# Side-chain requirements of a minibinder against a putative endonuclease

The target was a putative endonuclease from Pseudomonadota, or possibly one domain of it: MLGGWVYIMTNRPDGTLYIGVTSDLPRRIWEHREGVIDGFTKRYGLKRLVYVERYDDIATALQREKNLKHWSRAWKVALILKANPHWNDLYEQLM

The starting design was a minibinder of 65 residues: MKNYNKEELKELLEIVKARYEDSKIKVKEIAKEEGLSKEEAEDYRKDVLSEILAIYDEIKEALAQ

Predicted complex (target, then binder):
Amino acid sequence: MLGGWVYIMTNRPDGTLYIGVTSDLPRRIWEHREGVIDGFTKRYGLKRLVYVERYDDIATALQREKNLKHWSRAWKVALILKANPHWNDLYEQLM
Amino acid sequence: MKNYNKEELKELLEIVKARYEDSKIKVKEIAKEEGLSKEEAEDYRKDVLSEILAIYDEIKEALAQ
Repeated sequence: MLGGWVYIMTNRPDGTLYIGVTSDLPRRIWEHREGVIDGFTKRYGLKRLVYVERYDDIATALQREKNLKHWSRAWKVALILKANPHWNDLYEQLM
Repeated sequence: MKNYNKEELKELLEIVKARYEDSKIKVKEIAKEEGLSKEEAEDYRKDVLSEILAIYDEIKEALAQ
């Protein structure tokens, strides 16, 4: 029942990064993009979804997100570039 | 997608609670790695905690069923 997603939002290529974890990726990204959440992504314009990882198990996703937060910025950027070298917004692919 | 029985949901709830507390402490590390001001780091922390709380609430709802 509870799968999970680890994701990265940004404002522009090589921009500010937000790493998140959720059980409902389409809804969570929609919330960030629409500014429903009065927080960091709204305030600083992080509306582009540039990286996603899906897990069958939310506990695994939580551990992965914790691990990614310990990574250097350079490592996180390298992870994004390997999968999404042009920093394309992945949101429409969720729909 | 993993199905959780009631005992597994209770264990998951404890994992999520521990993660919430860990995230409250680790805001300074996030600020350092992303070059955030103190104000930006606090806003980042609020988003992270709200996200973990949403997962917590979902698990609690599942336990209530």

The site centred on the target's strand residues Tyr7, Tyr18 and Val21, together with Arg28. One flank comprised target Ile37 to Tyr44, and another a helix carrying Ile58, Glu65, Lys66, Lys69 and His70. The binder laid its second helix across the centre and its first along that target helix, while the two amino termini met.

Structures and outcomes alike were computed, so every statement about binding is a prediction rather than a measurement. Each mutant was ranked against the reference, the best design up to that point. All mutations were in the binder.

## The periphery of the site

It would seem from the predictions that Tyr4 to His with Glu40 to Leu left affinity about where it was. His4 gave up the tyrosine's contacts with target Leu2 and Ile58 and its hydrogen bond to Asp57. Leu40 still lay against target Tyr44 and also reached Arg43. The effects may have been small or may have cancelled, and the starting design remained the reference.

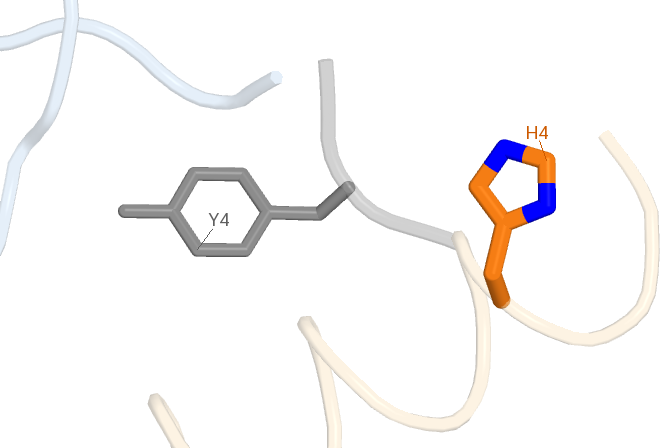
Tyr4 to His, with the old binder laid onto the new pose, the old side chain gray and the new one orange; target residues, blue in other close-ups, are too distant to appear. Here and below, any dashes link polar atoms that lie close in one sampled model; the description keeps to bonds found in a majority of the models.

The Glu39 to Tyr mutant showed better predicted binding and became the reference. Glu39 had only grazed target Tyr44, and the tyrosine found no steady partner, so direct contacts did not explain the gain. The effect may have been indirect, since binder Glu33 acquired a hydrogen bond to target His70 and binder Asp43 settled against target Gly39, although other contacts lapsed.

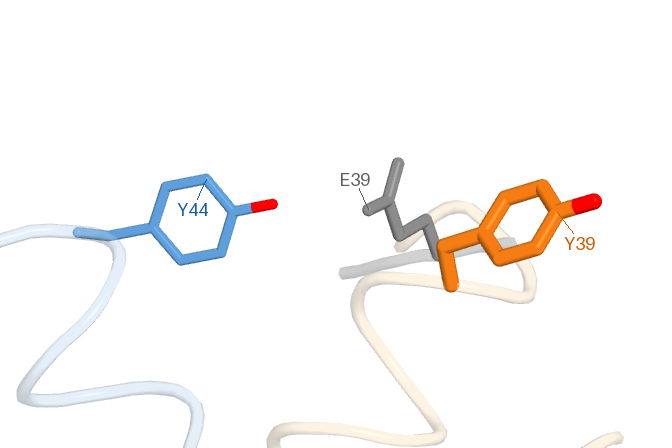
Glu39 to Tyr, shown with target Tyr44.

## The central strands

Once Glu33 to Lys and Glu51 to Tyr were in the sequence, computed affinity was far lower. Glu51 had formed hydrogen bonds to target Tyr18 and the Val21 backbone, and a salt bridge with Arg28. Tyr51 bonded to target Glu65 and Lys69 instead, suggesting that the ring could not fit the original polar network. Lys33 bonded to the backbone of target His70, a residue Glu33 had also engaged, and its share of the loss was unresolved.

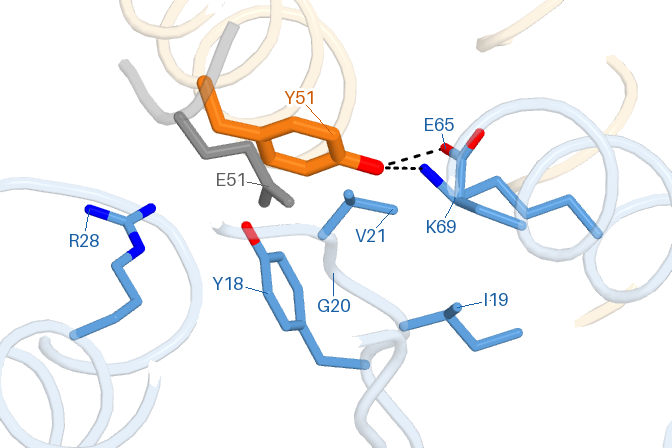
Glu51 to Tyr among target Tyr18, Val21, Arg28, Glu65 and Lys69.

Introducing Glu51 to Asn and Ala62 to Leu increased the binder's predicted affinity, and both were carried forward. Asn51 surrendered the salt bridge but kept the hydrogen bonds to target Tyr18 and the Val21 backbone, adding one to Tyr7. A compact amide that both donates and accepts hydrogen bonds plausibly suited these partners. The new leucine reached target Leu2, which alanine had not, so either mutation could have contributed.

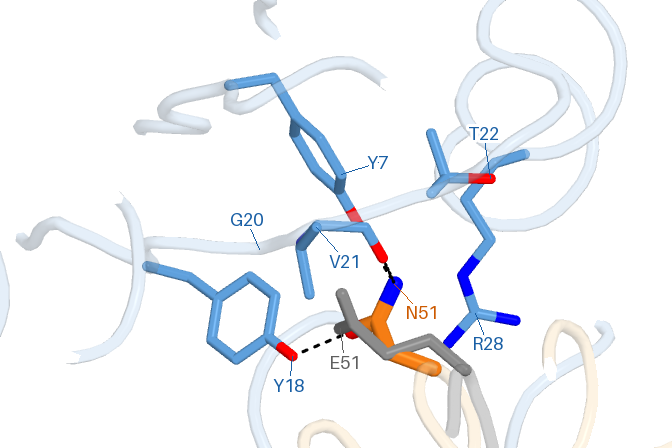
Glu51 to Asn among target Tyr7, Tyr18, Val21 and Arg28.

## The lysine-bearing helix

For binding to the target, Lys26 to Glu with Leu36 to Tyr was predicted to be beneficial, and this mutant became the reference. Lys26 had lacked a stable partner, whereas Glu26 formed a salt bridge with target Lys69 and a hydrogen bond to His70. Binder Asp22 also paired with target Lys66. Charge complementarity was a likely explanation, although Tyr36, resting against target Phe40 as leucine had, may have helped through its aromatic ring.

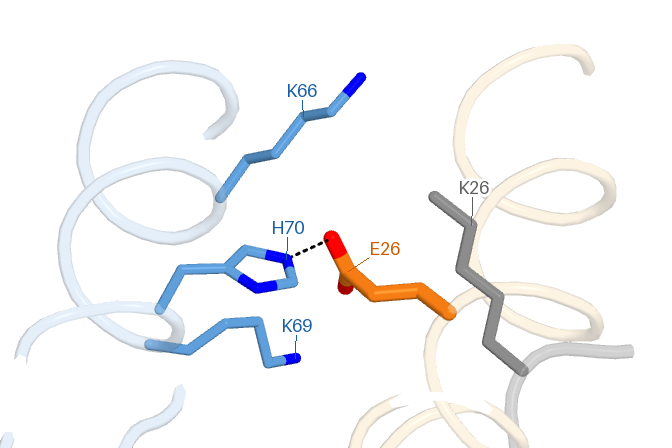
Lys26 to Glu beside target Lys66, Lys69 and His70.

Asn3 to Asp with Ile55 to Met appeared to leave modelled affinity far lower. Asp3 retained little of the asparagine's contact with target Met1. Met55 kept the isoleucine's contacts with target Val21, Thr22 and Ile58 and extended to target Leu62, while binder Glu26 lost its salt bridge. The longer, more flexible side chain may have shifted the binder, but its effect was not isolated.

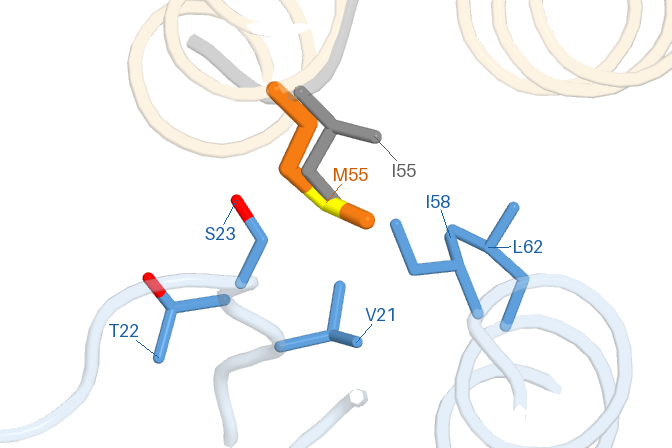
Ile55 to Met among target Val21, Thr22, Ile58 and Leu62.

The mutant combining Arg19 to Asp and Glu58 to Ile showed much poorer predicted binding. Asp19 exchanged the arginine's salt bridge with target Glu65 for one with Lys66, which binder Asp22 ceased to engage. Ile58 in the binder could not reproduce the glutamate's hydrogen bond to target Ser23 and scarcely reached Leu2. Either loss could have mattered.

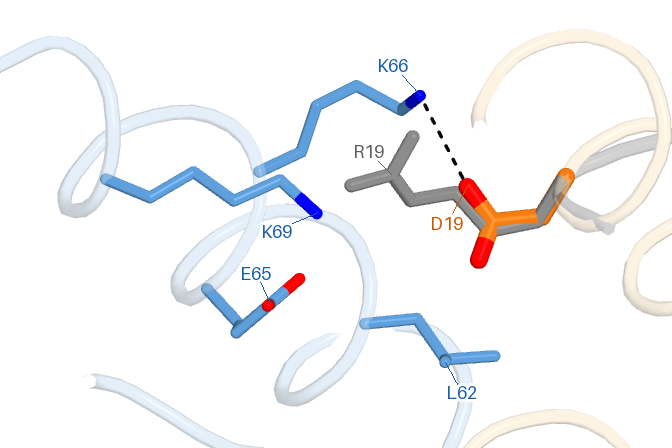
Arg19 to Asp beside target Leu62, Glu65, Lys66 and Lys69.

## Around target Tyr18 and the Asp38 loop

With Tyr4 to Leu and Asp47 to Thr in the sequence, expected affinity was lower. Asp47 had hydrogen bonded to the backbone of target Phe40 and Thr41 and to the Thr41 side chain, an arrangement well suited to a carboxylate at the start of a helix. Thr47 bonded to the backbone of target Asp38 and Phe40 but lost Thr41. Leu4 also forfeited the hydrogen bond to target Asp57, so the cost may have been shared.

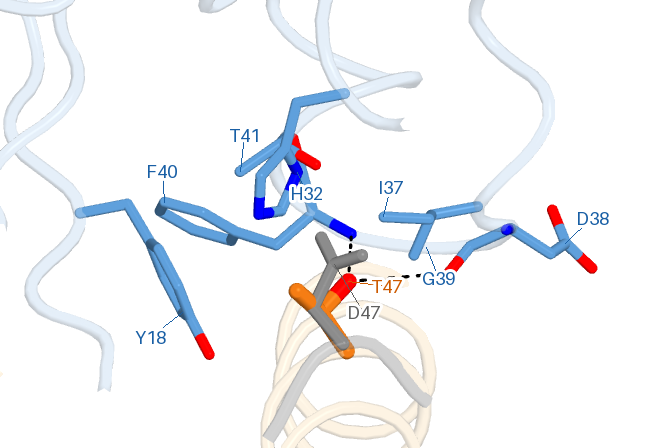
Asp47 to Thr among target Tyr18, Asp38, Phe40 and Thr41.

Introducing Arg19 to Lys and Asp47 to Glu greatly decreased predicted affinity, although both conserved charge. Lys19 still paired with target Glu65. Glu47 kept the hydrogen bonds to target Phe40 and Thr41 and added one to His32, but no longer nestled against Gly39 and Phe40. Side-chain length and shape therefore seemed to matter at one or both positions.

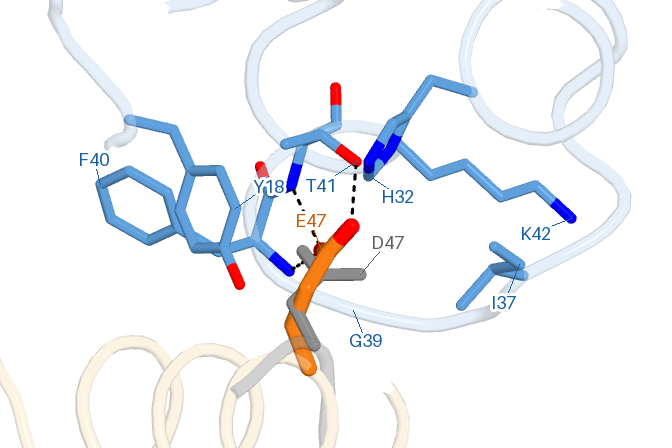
Asp47 to Glu among target Tyr18, His32, Phe40 and Thr41.

For computed binding, Lys46 to Asn with Val48 to Tyr was strongly detrimental. Lys46 had only skimmed the target loop from Ile37 to Gly39, whereas Asn46 bonded to the backbone of Asp38. Tyr48 traded the valine's packing against target Tyr18 for contact and a hydrogen bond with Lys69. The added hydrogen bonds evidently did not compensate for what was given up.

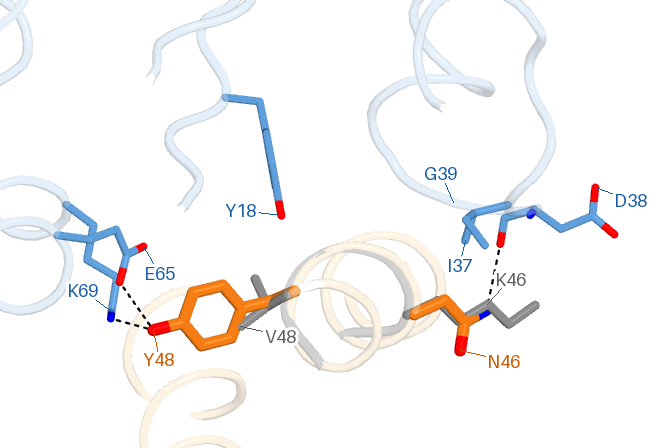
Val48 to Tyr and Lys46 to Asn, shown with target Tyr18, Asp38, Glu65 and Lys69.

It would seem that Lys28 to Glu with Val48 to Glu left predicted affinity essentially unchanged, and neither was retained. Binder position 28 had no lasting contact in either form. Glu48 stayed against target Tyr18, hydrogen bonded to it and formed a salt bridge with Lys69, but also approached Glu65. Attraction and repulsion may have roughly balanced.

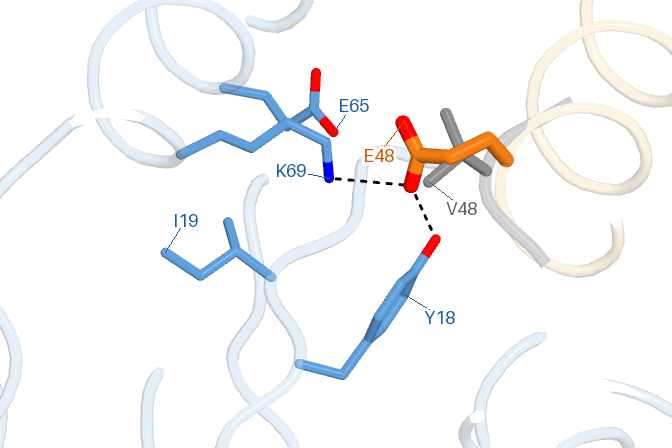
Val48 to Glu among target Tyr18, Ile19, Glu65 and Lys69.

The Lys46 to Gln mutant showed far poorer modelled binding. Both side chains merely brushed target Asp38 and Gly39, and the loss of binder Ser50's contact with target Ile37 hardly explained so large a change. Lys46 had paired with target Asp38 in an earlier reference, so its positive charge may have mattered even without a persistent salt bridge.

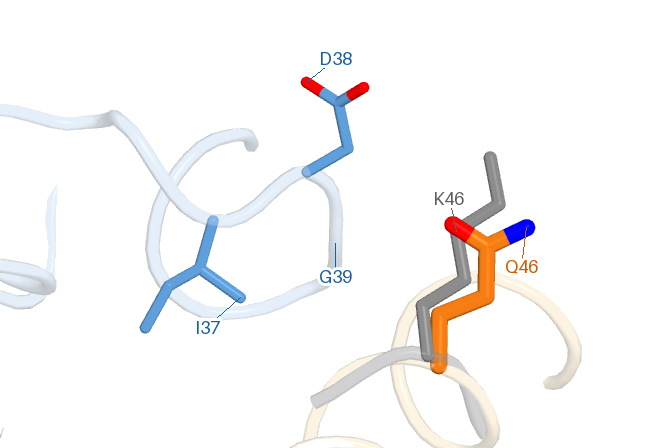
Lys46 to Gln beside target Ile37, Asp38 and Gly39.

Once Tyr36 to Phe and Lys46 to Ser were present, predicted affinity was much lower. Phe36 preserved the contact with target Phe40, and Ser46 bonded to the backbone of target Asp38, while binder Glu26 lost its salt bridge. A role for the missing tyrosine hydroxyl could not be excluded, but asparagine, glutamine and serine at position 46 had all accompanied large losses, consistent with a need for the charge.

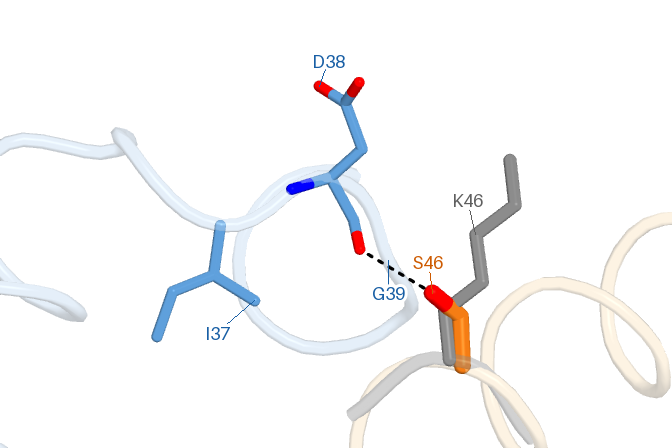
Lys46 to Ser beside target Ile37, Asp38 and Gly39.

## The Phe40 helix and the target's amino terminus

Introducing Arg19 to Glu and Asp43 to Gln decreased computed affinity. Gln43 kept the backbone hydrogen bond with target Phe40 but lost the aspartate's salt bridge with Arg43. Glu19 paired with target Lys66 while placing a negative charge beside Glu65, formerly the arginine's partner. Both mutations thus broke an existing charge pair, a plausible source of the decline.

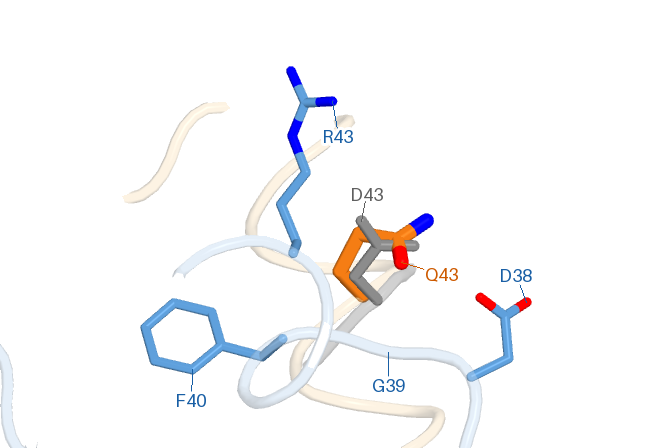
Asp43 to Gln among target Asp38, Gly39, Phe40 and Arg43.

For binding to the target, Met1 to Lys was predicted to be detrimental. Lysine retained the contact with target Met1 and the backbone hydrogen bond to Asp56, but not the methionine's contact with target Gly3. The salt bridge of binder Glu26 also lapsed. An uncharged, hydrophobic side chain may have fitted better where the termini met.

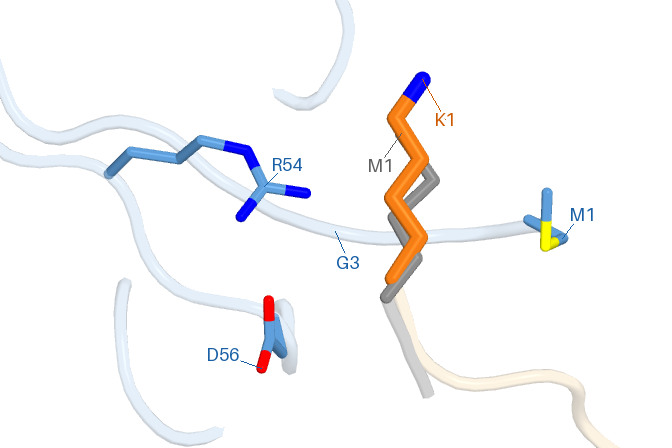
Binder Met1 to Lys beside target Met1, Gly3, Arg54 and Asp56.

Tyr36 to Gln with Glu58 to Ile seemed to leave expected affinity far lower. Gln36 lost the contact with target Phe40 that leucine, tyrosine and phenylalanine had all made. The isoleucine again lacked the hydrogen bond to target Ser23 and lay almost clear of Leu2. Both mutants containing it fared badly, though it was never examined alone.

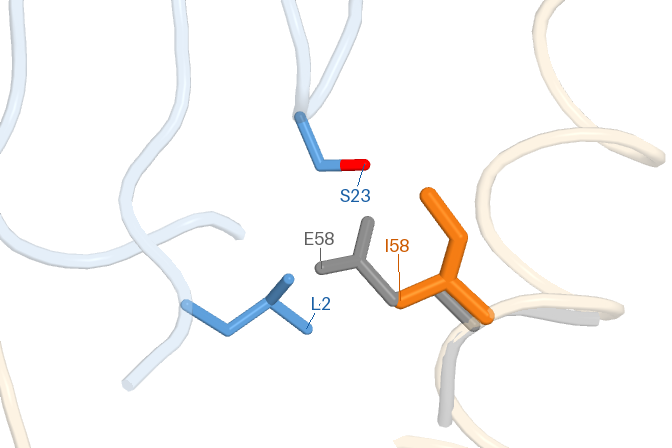
Glu58 to Ile beside target Leu2 and Ser23.

The mutant carrying Glu40 to Arg and Ser50 to Ala showed much weaker predicted binding. Arg40 rested against target Phe40 and Tyr44 but lost the glutamate's hydrogen bond to the latter and its contact with target Arg43, perhaps through charge repulsion. Ala50 still touched target Ile37 but lacked the hydroxyl that had bonded to Arg28. Since leucine had earlier been tolerated at binder position 40, the added charge or missing hydroxyl seemed a likelier cause than removal of glutamate itself.

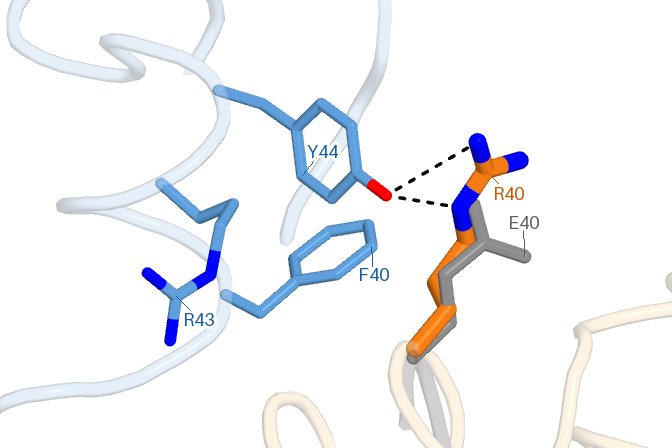
Glu40 to Arg beside target Phe40, Arg43 and Tyr44.

Once Leu62 to Ile was in the binder, modelled affinity was about the same, and the reference was kept. Isoleucine sat against target Leu2, which the leucine only grazed in the reference, and binder Lys2 gained a salt bridge with target Asp57. This edge of the interface apparently accepted either aliphatic shape.

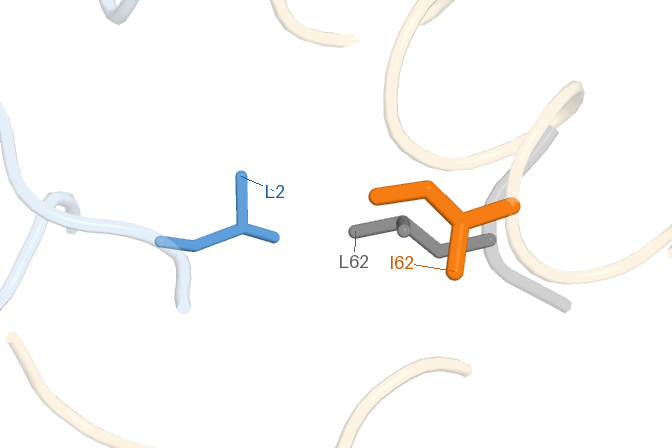
Binder Leu62 to Ile beside target Leu2.

## The interface as a whole

The best design carried Lys26 to Glu, Leu36 to Tyr, Glu39 to Tyr, Glu51 to Asn and Ala62 to Leu. It ranked far above the start in predicted binding, and its interface was modelled with confidence.

Its sequence was: MKNYNKEELKELLEIVKARYEDSKIEVKEIAKEEGYSKYEAEDYRKDVLSNILAIYDEIKELLAQ

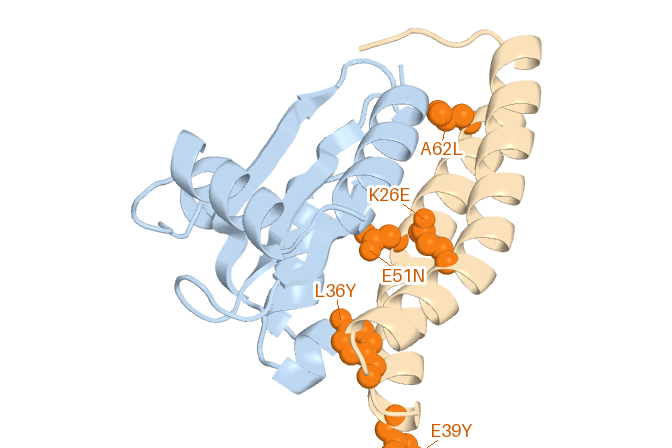
The final complex, with the target pale blue, the binder pale orange and side chains that differ from the start as orange spheres.

At the centre, the predictions favored compact polar side chains: binder Asp47 against target Phe40 and Thr41, Ser50 against target Arg28, and Asn51 among target Tyr7, Tyr18 and Val21. Around these they favored complementary charges, with binder Asp22 and Glu26 facing target Lys66 and Lys69, Arg19 facing target Glu65, Asp43 facing target Arg43, and Lys46 near target Asp38. The preferred binder also placed Tyr36 on target Phe40, Ile55 on target Val21 and Ile58, and Met1 at the target's amino terminus, with Glu58 bonding to target Ser23. Tyr39 was favored without a steady contact, and either leucine or isoleucine served at binder position 62.

The predictions argued most directly against neutralizing binder Lys46 or replacing Met1 with lysine. Less certainly, because the evidence came from paired mutations, they disfavored a bulky ring at binder position 51, replacement of Arg19 or Asp47, methionine at 55, glutamine at 36, arginine at 40, and loss of the side-chain salt bridge or hydrogen bonds at 43, 50 and 58.